The target is an inhibitor I9 domain-containing protein from Agaricomycetes.

Target sequence, possibly one domain of the protein: MSTGKFIVVFKDNVSKADIDQYVSELNTSGGEVTNSYYSEGGILNGFAAKIPESFLTSRLQGNEVVDYIEPDGVVTTQ

Starting minibinder sequence: DHYFEGMDEDDLAQIMIRNTKIILQAKRDGDPRMVQRMLDINKDILDRAPGSRIFRKMYDKALSIANAQ

Structure prediction before any mutation:
Amino acid sequence: MSTGKFIVVFKDNVSKADIDQYVSELNTSGGEVTNSYYSEGGILNGFAAKIPESFLTSRLQGNEVVDYIEPDGVVTTQ
Amino acid sequence: DHYFEGMDEDDLAQIMIRNTKIILQAKRDGDPRMVQRMLDINKDILDRAPGSRIFRKMYDKALSIANAQ
Repeated sequence: MSTGKFIVVFKDNVSKADIDQYVSELNTSGGEVTNSYYSEGGILNGFAAKIPESFLTSRLQGNEVVDYIEPDGVVTTQ
Repeated sequence: DHYFEGMDEDDLAQIMIRNTKIILQAKRDGDPRMVQRMLDINKDILDRAPGSRIFRKMYDKALSIANAQ
């Protein structure tokens, strides 16, 4: 079992209430949202989180309401 | 380069969001030099991870805001 750090972006038409439900489920699964961008005035409809692999694969990957998911890795300097 | 050292994509995304909010305010203030300065910083972030769809989306959003009438 592993958890990874990811940024999850939902499609623009996904409501805050729907995303709140995903956050609740993530927390129940042992994950942790580190930043909630979707509450920031519509600039990015998503969040950064520590996500268990089981939650990632079962609830997020391949989900029609999710636009894309990217690993939250350290960016190398030039 | 030292101002990005040790930052993950979450950290950089937060910076891009902050800069986009500054662009919005700079447009309201009629300050095109600040608009361009913030766009340049966000472009530099995008160039460090050119395959990032998140950074591309956020940069495109910042451009859209900067160009909106």

All structures and binding effects here are computed estimates that only experiments could confirm.

How do D1L and I17V together affect the binder's affinity for the target? Predicted affinity decreases, so the starting design remains the incumbent, the best so far. The binder's first residue gives up a glancing contact with target T77. In helix 1, valine still meets target Y37 and I43 and adds E40. A shorter side chain may cover that patch less well, but neither replacement can be blamed alone.

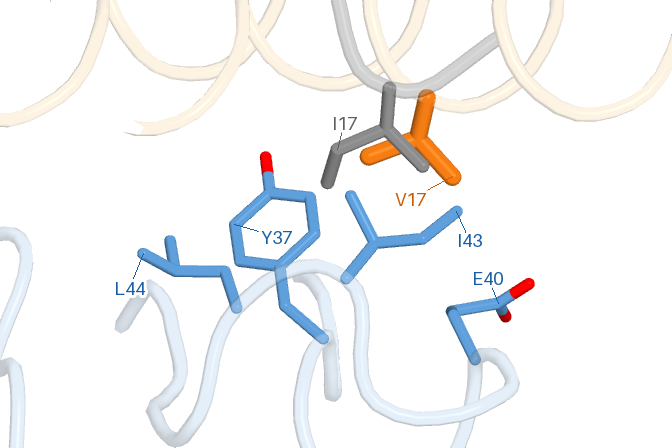
I17V beside target Y37, E40, I43 and L44, with the old side chain in gray, the new one in orange and target residues in blue. These views use one predicted model apiece and draw its polar contacts as dashes; some don't hold up in repeat predictions, and the text doesn't count them.

What happens to affinity when R48H is introduced into the binder? It holds steady in the prediction, and the incumbent stays. Arginine in helix 2 only grazes target V75, T76 and T77, and histidine does the same, so there seems little to gain or lose.

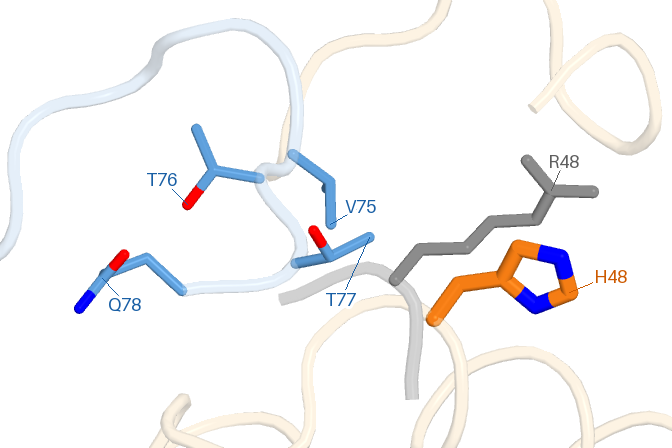
R48H near target V75, T76, T77 and Q78.

A basic question: what does I17W do to affinity? It leaves predicted affinity about where it was, and is not kept. Tryptophan retains isoleucine's contacts with target Y37 and I43 and reaches E40, while binder D10 and Q14 gain contacts with Y37. There appears to be room for a large ring, but the added contacts bring no clear benefit.

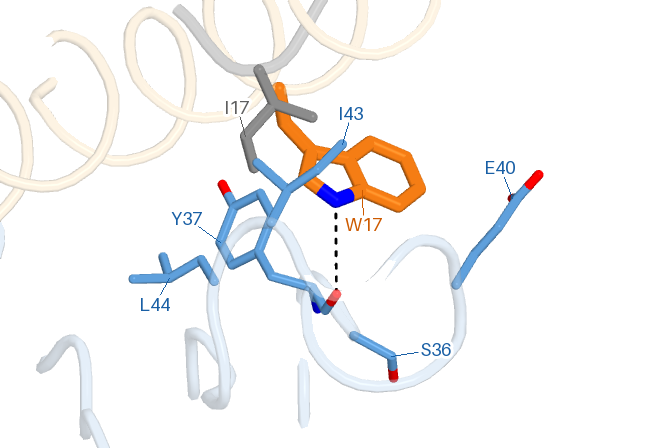
I17W with target S36, Y37, E40, I43 and L44.

Is D10S a replacement I'd regret ordering, binding-wise? No, it greatly improves predicted binding, and this design becomes the incumbent. The aspartate in helix 1 hydrogen-bonds to target N35 and Y37, but sits close to another negative charge, target D72. Serine hydrogen-bonds to D72 instead, rests against target I7, and has backbone hydrogen bonds with Y37 and D72. Relief of charge repulsion is the likely reason for the gain.

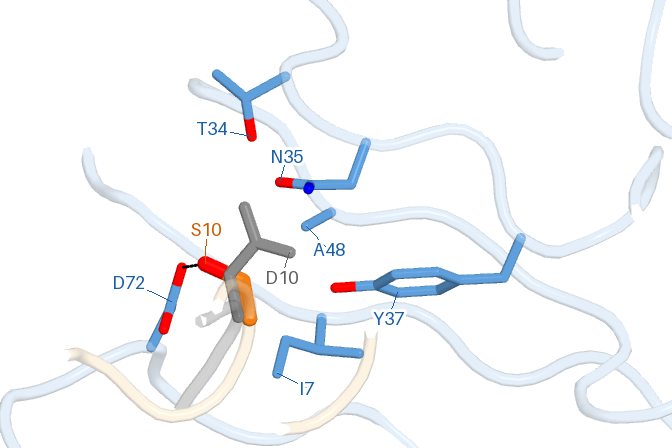
D10S among target I7, N35, Y37, A48 and D72.

What is the effect of E9Y and L24R on affinity? Computed affinity increases, and both are carried forward. Binder E9 lies near the acidic target residues E70 and D72. Tyrosine removes that charge, keeps the backbone hydrogen bonds to target D72 and G73, and lies along G73, V74 and V75. Further down helix 1, arginine hydrogen-bonds to the backbone of target G41, where leucine has no lasting contact. Either change could help, and this design cannot separate them.

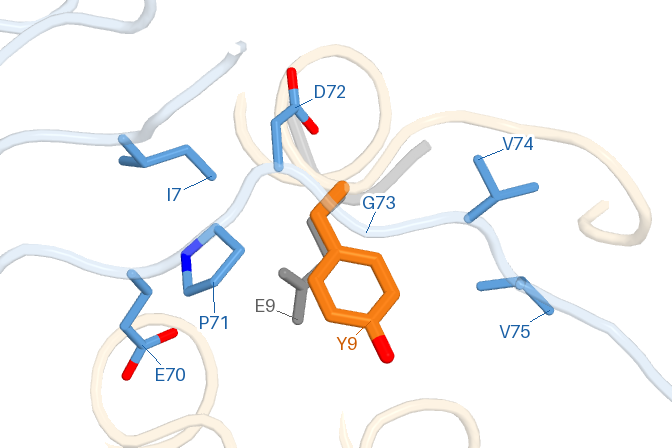
E9Y beside target I7 and the stretch from E70 to V75.

What happens to affinity when the binder takes on D8N? Predicted affinity holds steady, so D8 stays. This loop aspartate forms a salt bridge with target K5 but also sits near target D72, whereas asparagine only brushes the area. Losing an attraction and a repulsion together may roughly cancel out.

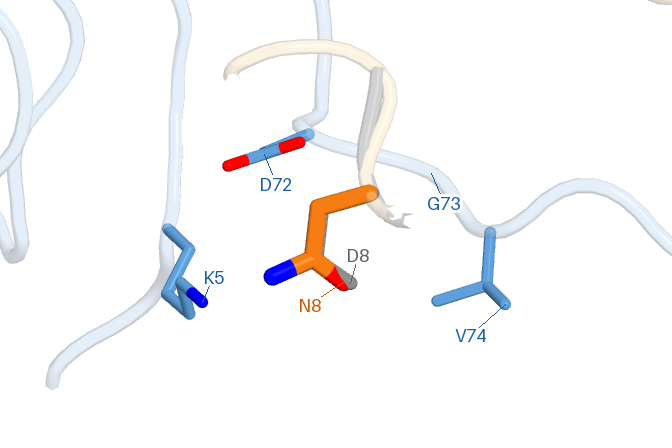
D8N near target K5, D72, G73 and V74.

Put simply, what does S10P do to affinity? It reduces modelled affinity, and the incumbent keeps serine. Proline touches target I7, N35, A48 and D72, but loses serine's side-chain and backbone hydrogen bonds to D72. The salt bridge from binder D8 to target K5 also goes, as does the contact of binder Y9 with target V75. Proline has no backbone NH to donate, which plausibly matters at a helix start facing an aspartate.

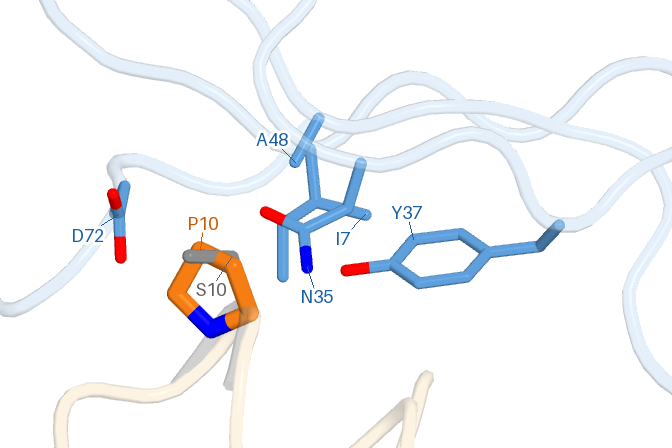
S10P among target I7, N35, Y37, A48 and D72.

Would I regret ordering M58L? No, binding is predicted to improve, and L58 joins the incumbent. Both side chains sit against target L44 from helix 3. Nearby, binder K57 gains contact with L44 while binder I54 loses it. Branched, less flexible leucine may fit this hydrophobic spot better, though the contacts alone do not explain the gain.

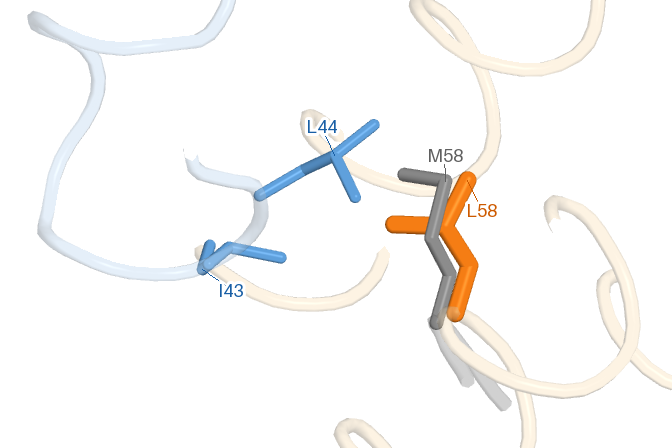
M58L next to target I43 and L44.

How does I54T affect affinity for the target? Predicted affinity increases, making this design the new incumbent. Isoleucine in helix 3 lies across the target's strand residues I7, V9, Y68 and E70, with a backbone hydrogen bond to E70. Threonine keeps the I7 contact and has both side-chain and backbone hydrogen bonds with Y68 and E70. Binder R53 and K57 also gain salt bridges to target D67. This partly polar surface seems to suit a small side chain offering both a methyl and a hydroxyl.

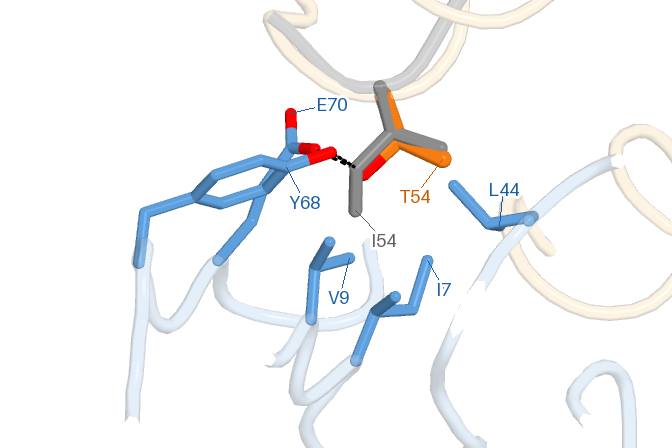
I54T facing target I7, V9, L44, Y68 and E70.

What happens to affinity when R48E is introduced? Computed affinity holds steady, and the incumbent keeps R48. By now the arginine leans on target V75, and glutamate does likewise. Since reversing the charge makes so little difference, charge is probably unimportant here.

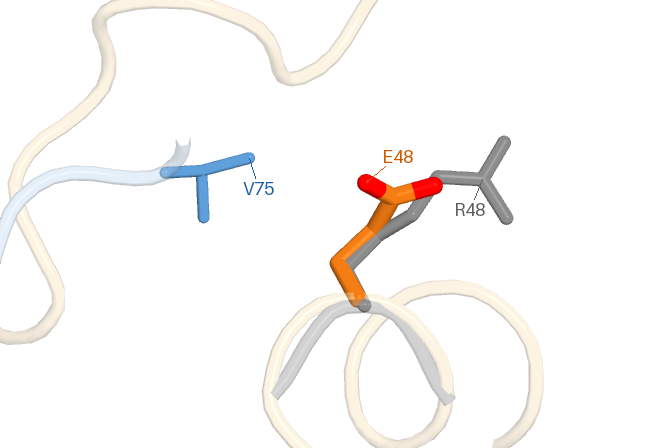
R48E beside target V75.

Excuse the simple question, but what does H2N do to affinity? It is predicted to leave it alone, so H2 stays. Histidine in the binder's opening loop touches target T77 and hydrogen-bonds to it, while asparagine keeps only the touch. A bond between two chain ends may be too exposed or mobile to contribute much.

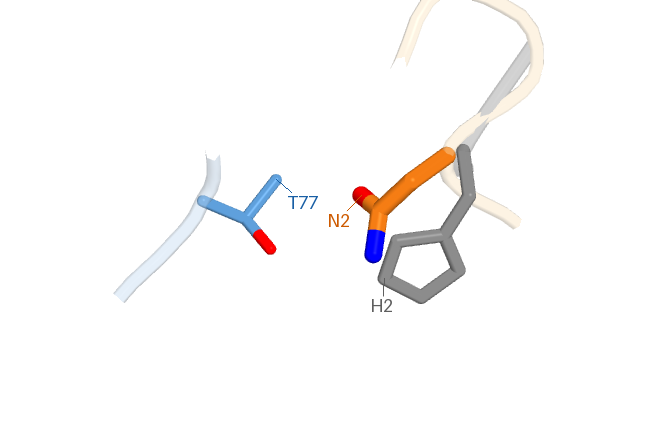
H2N beside target T77.

Is S10M something I'd be sorry to order? Not really; expected binding is unchanged, and the incumbent retains serine. Methionine gives up the side-chain hydrogen bond to target D72 and the contact with I7, and reaches across target K5, F6, A48, A49 and D72. The backbone hydrogen bonds to target Y37 and D72 survive. Serine's hydroxyl therefore looks dispensable. What serine and methionine share is a lack of charge, unlike aspartate, and a backbone NH, unlike proline.

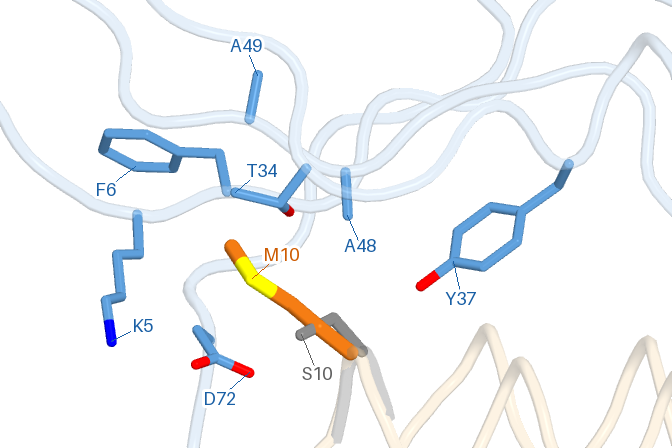
S10M among target K5, F6, Y37, A48, A49 and D72.

What effect do D8P and Y9I have on affinity? None is discernible in the prediction, and neither is kept. Proline loses the salt bridge to target K5, along with the unfavorable charge near D72. Isoleucine trades tyrosine's contacts with target V74 and V75 for I7, while preserving the backbone hydrogen bonds to D72 and G73. Unless the replacements offset each other, binder position 9 does not need an aromatic ring.

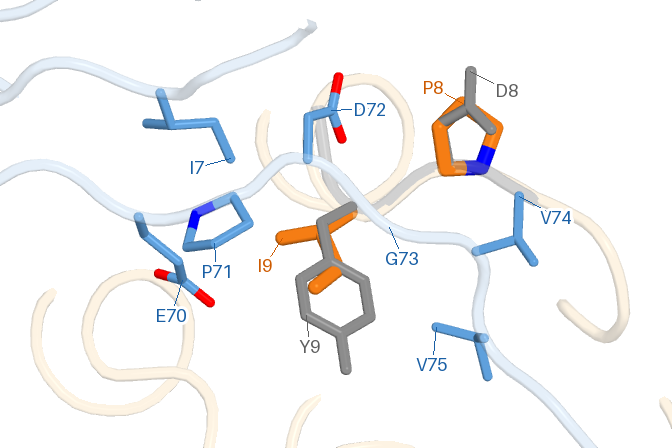
Y9I and D8P with target I7 and the stretch from E70 to V75.

What becomes of affinity when R24I goes into the binder? It holds steady in the model, and R24 stays. Isoleucine loses the hydrogen bond to the backbone of target G41 and finds no stable contact of its own. That bond seems to be worth little, which suggests that E9Y supplies most of the gain from the earlier pairing with L24R.

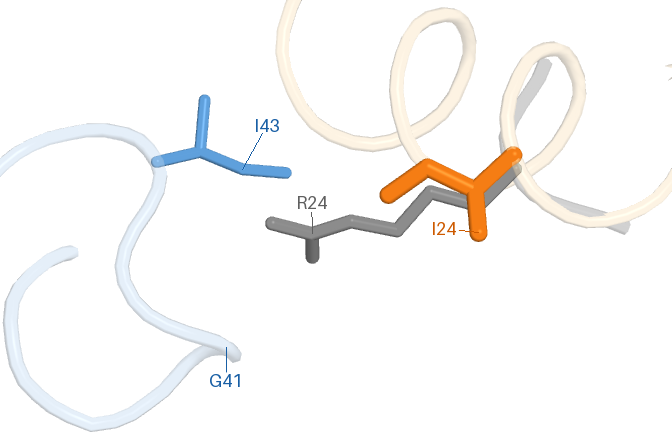
R24I near target G41 and I43.

In plain terms, what do T20I and R48A do to affinity? They leave predicted affinity much the same, and the incumbent stands. Binder position 20 still meets target I43, and even alanine at position 48 reaches target V75. Hydrogen bonds from binder Q14 to target N35 and from the binder T54 backbone to target Y68 drop out, at no evident net cost.

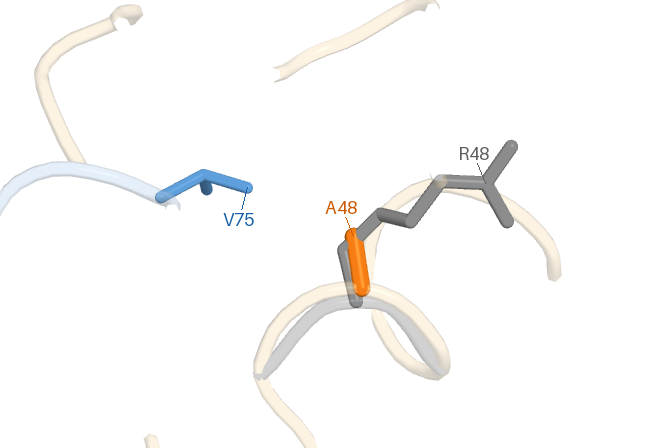
R48A beside target V75.

Would ordering L12I be cause for regret? Not really; predicted binding is unchanged, so L12 remains. Leucine and isoleucine both rest against target V75 from helix 1, and this hydrophobic contact appears indifferent to where the side chain branches.

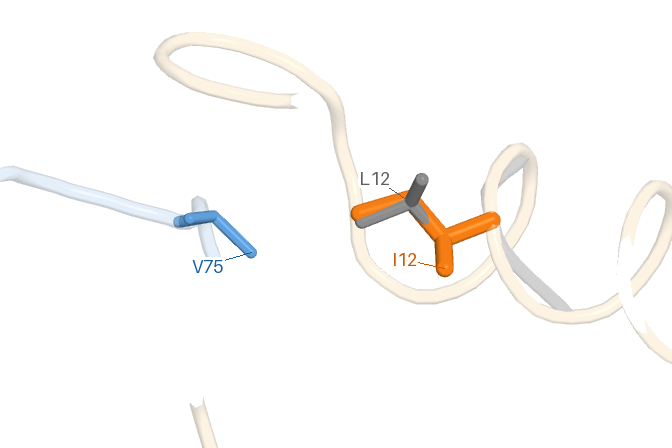
L12I next to target V75.

How does E5Y affect the binder's affinity? It has no discernible computed effect and is not carried forward. The loop glutamate hydrogen-bonds to target T77, whereas tyrosine lies against target T76. Binder H2 also stops packing against T77, and binder Q14 loses its hydrogen bond to target N35. Contacts with the target's tail again seem easy to exchange.

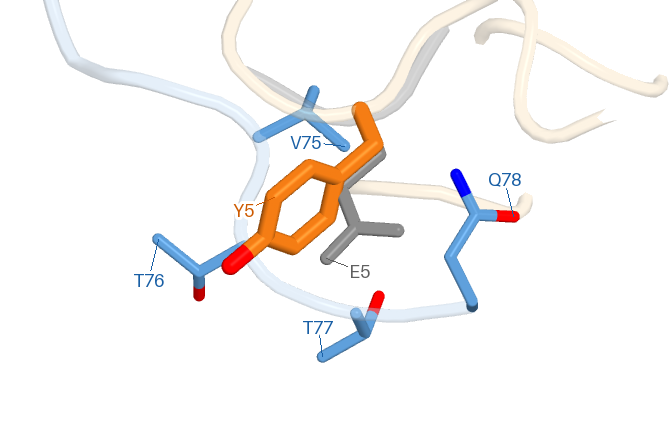
E5Y alongside target V75, T76, T77 and Q78.

What happens to affinity when D8S and S64A are introduced together? Predicted affinity holds steady, and the incumbent is unchanged. Serine at binder position 8 drops the salt bridge to target K5 and only skims D72, G73 and V74, which fits the same trade of attraction and repulsion seen with asparagine. Binder position 64, in helix 3, has no lasting target contact with either side chain.

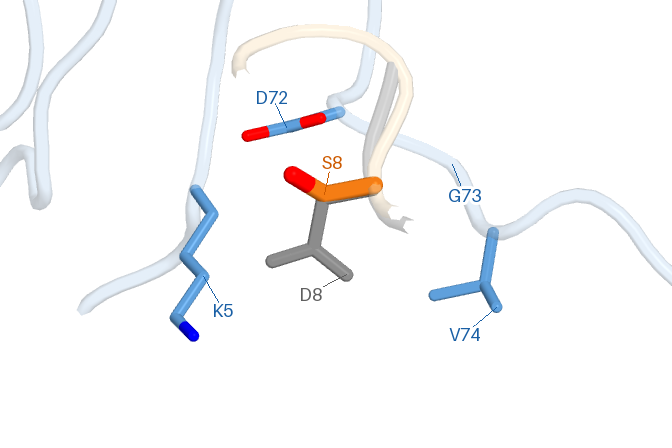
D8S near target K5, D72, G73 and V74.

The best design overall carries E9Y, D10S, L24R, I54T and M58L. It is predicted to bind far better than the starting design, with a confidently modelled interface.

Final sequence: DHYFEGMDYSDLAQIMIRNTKIIRQAKRDGDPRMVQRMLDINKDILDRAPGSRTFRKLYDKALSIANAQ

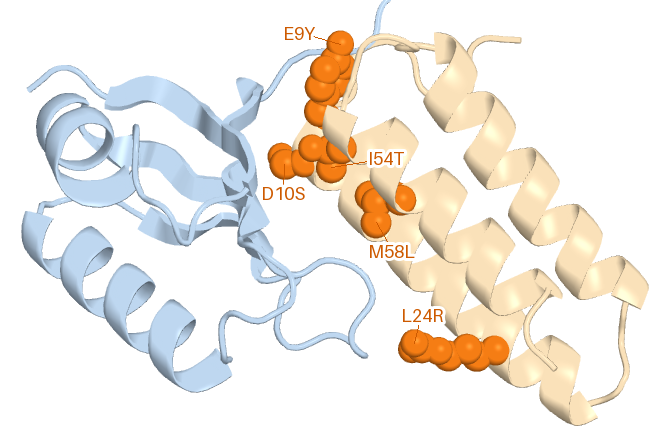
The whole final complex, with the target in pale blue, the binder in pale orange and the side chains that differ from the start as orange spheres.

Above all, the predictions favor uncharged residues at the start of the binder's helix 1, opposite target E70 and D72. Position 10 does well with serine or methionine, and less well with aspartate or proline. Position 9 appears to suit a hydrophobic residue such as tyrosine or isoleucine, with its backbone bonded to target D72 and G73, though both come from paired replacements.

In helix 3, the predictions favor threonine at position 54, hydrogen-bonding to target Y68 and E70, and leucine at position 58, against target L44. Binder R53 and K57 pair with target D67 in the model, but their importance is untested. Binder position 17 covers target Y37 and I43 about equally well with isoleucine or tryptophan, while valine deserves caution because it appears in a design predicted to be weaker.

Binder positions 2, 5, 8, 12, 20, 24, 48 and 64 look tolerant of the replacements tried. The predictions give little reward for simply adding contacts, and favor keeping negative charge at positions 9 and 10 away from the target's acidic patch, preserving the backbone hydrogen bonds there, and matching helix 3 to the mixed polar and hydrophobic surface beneath it.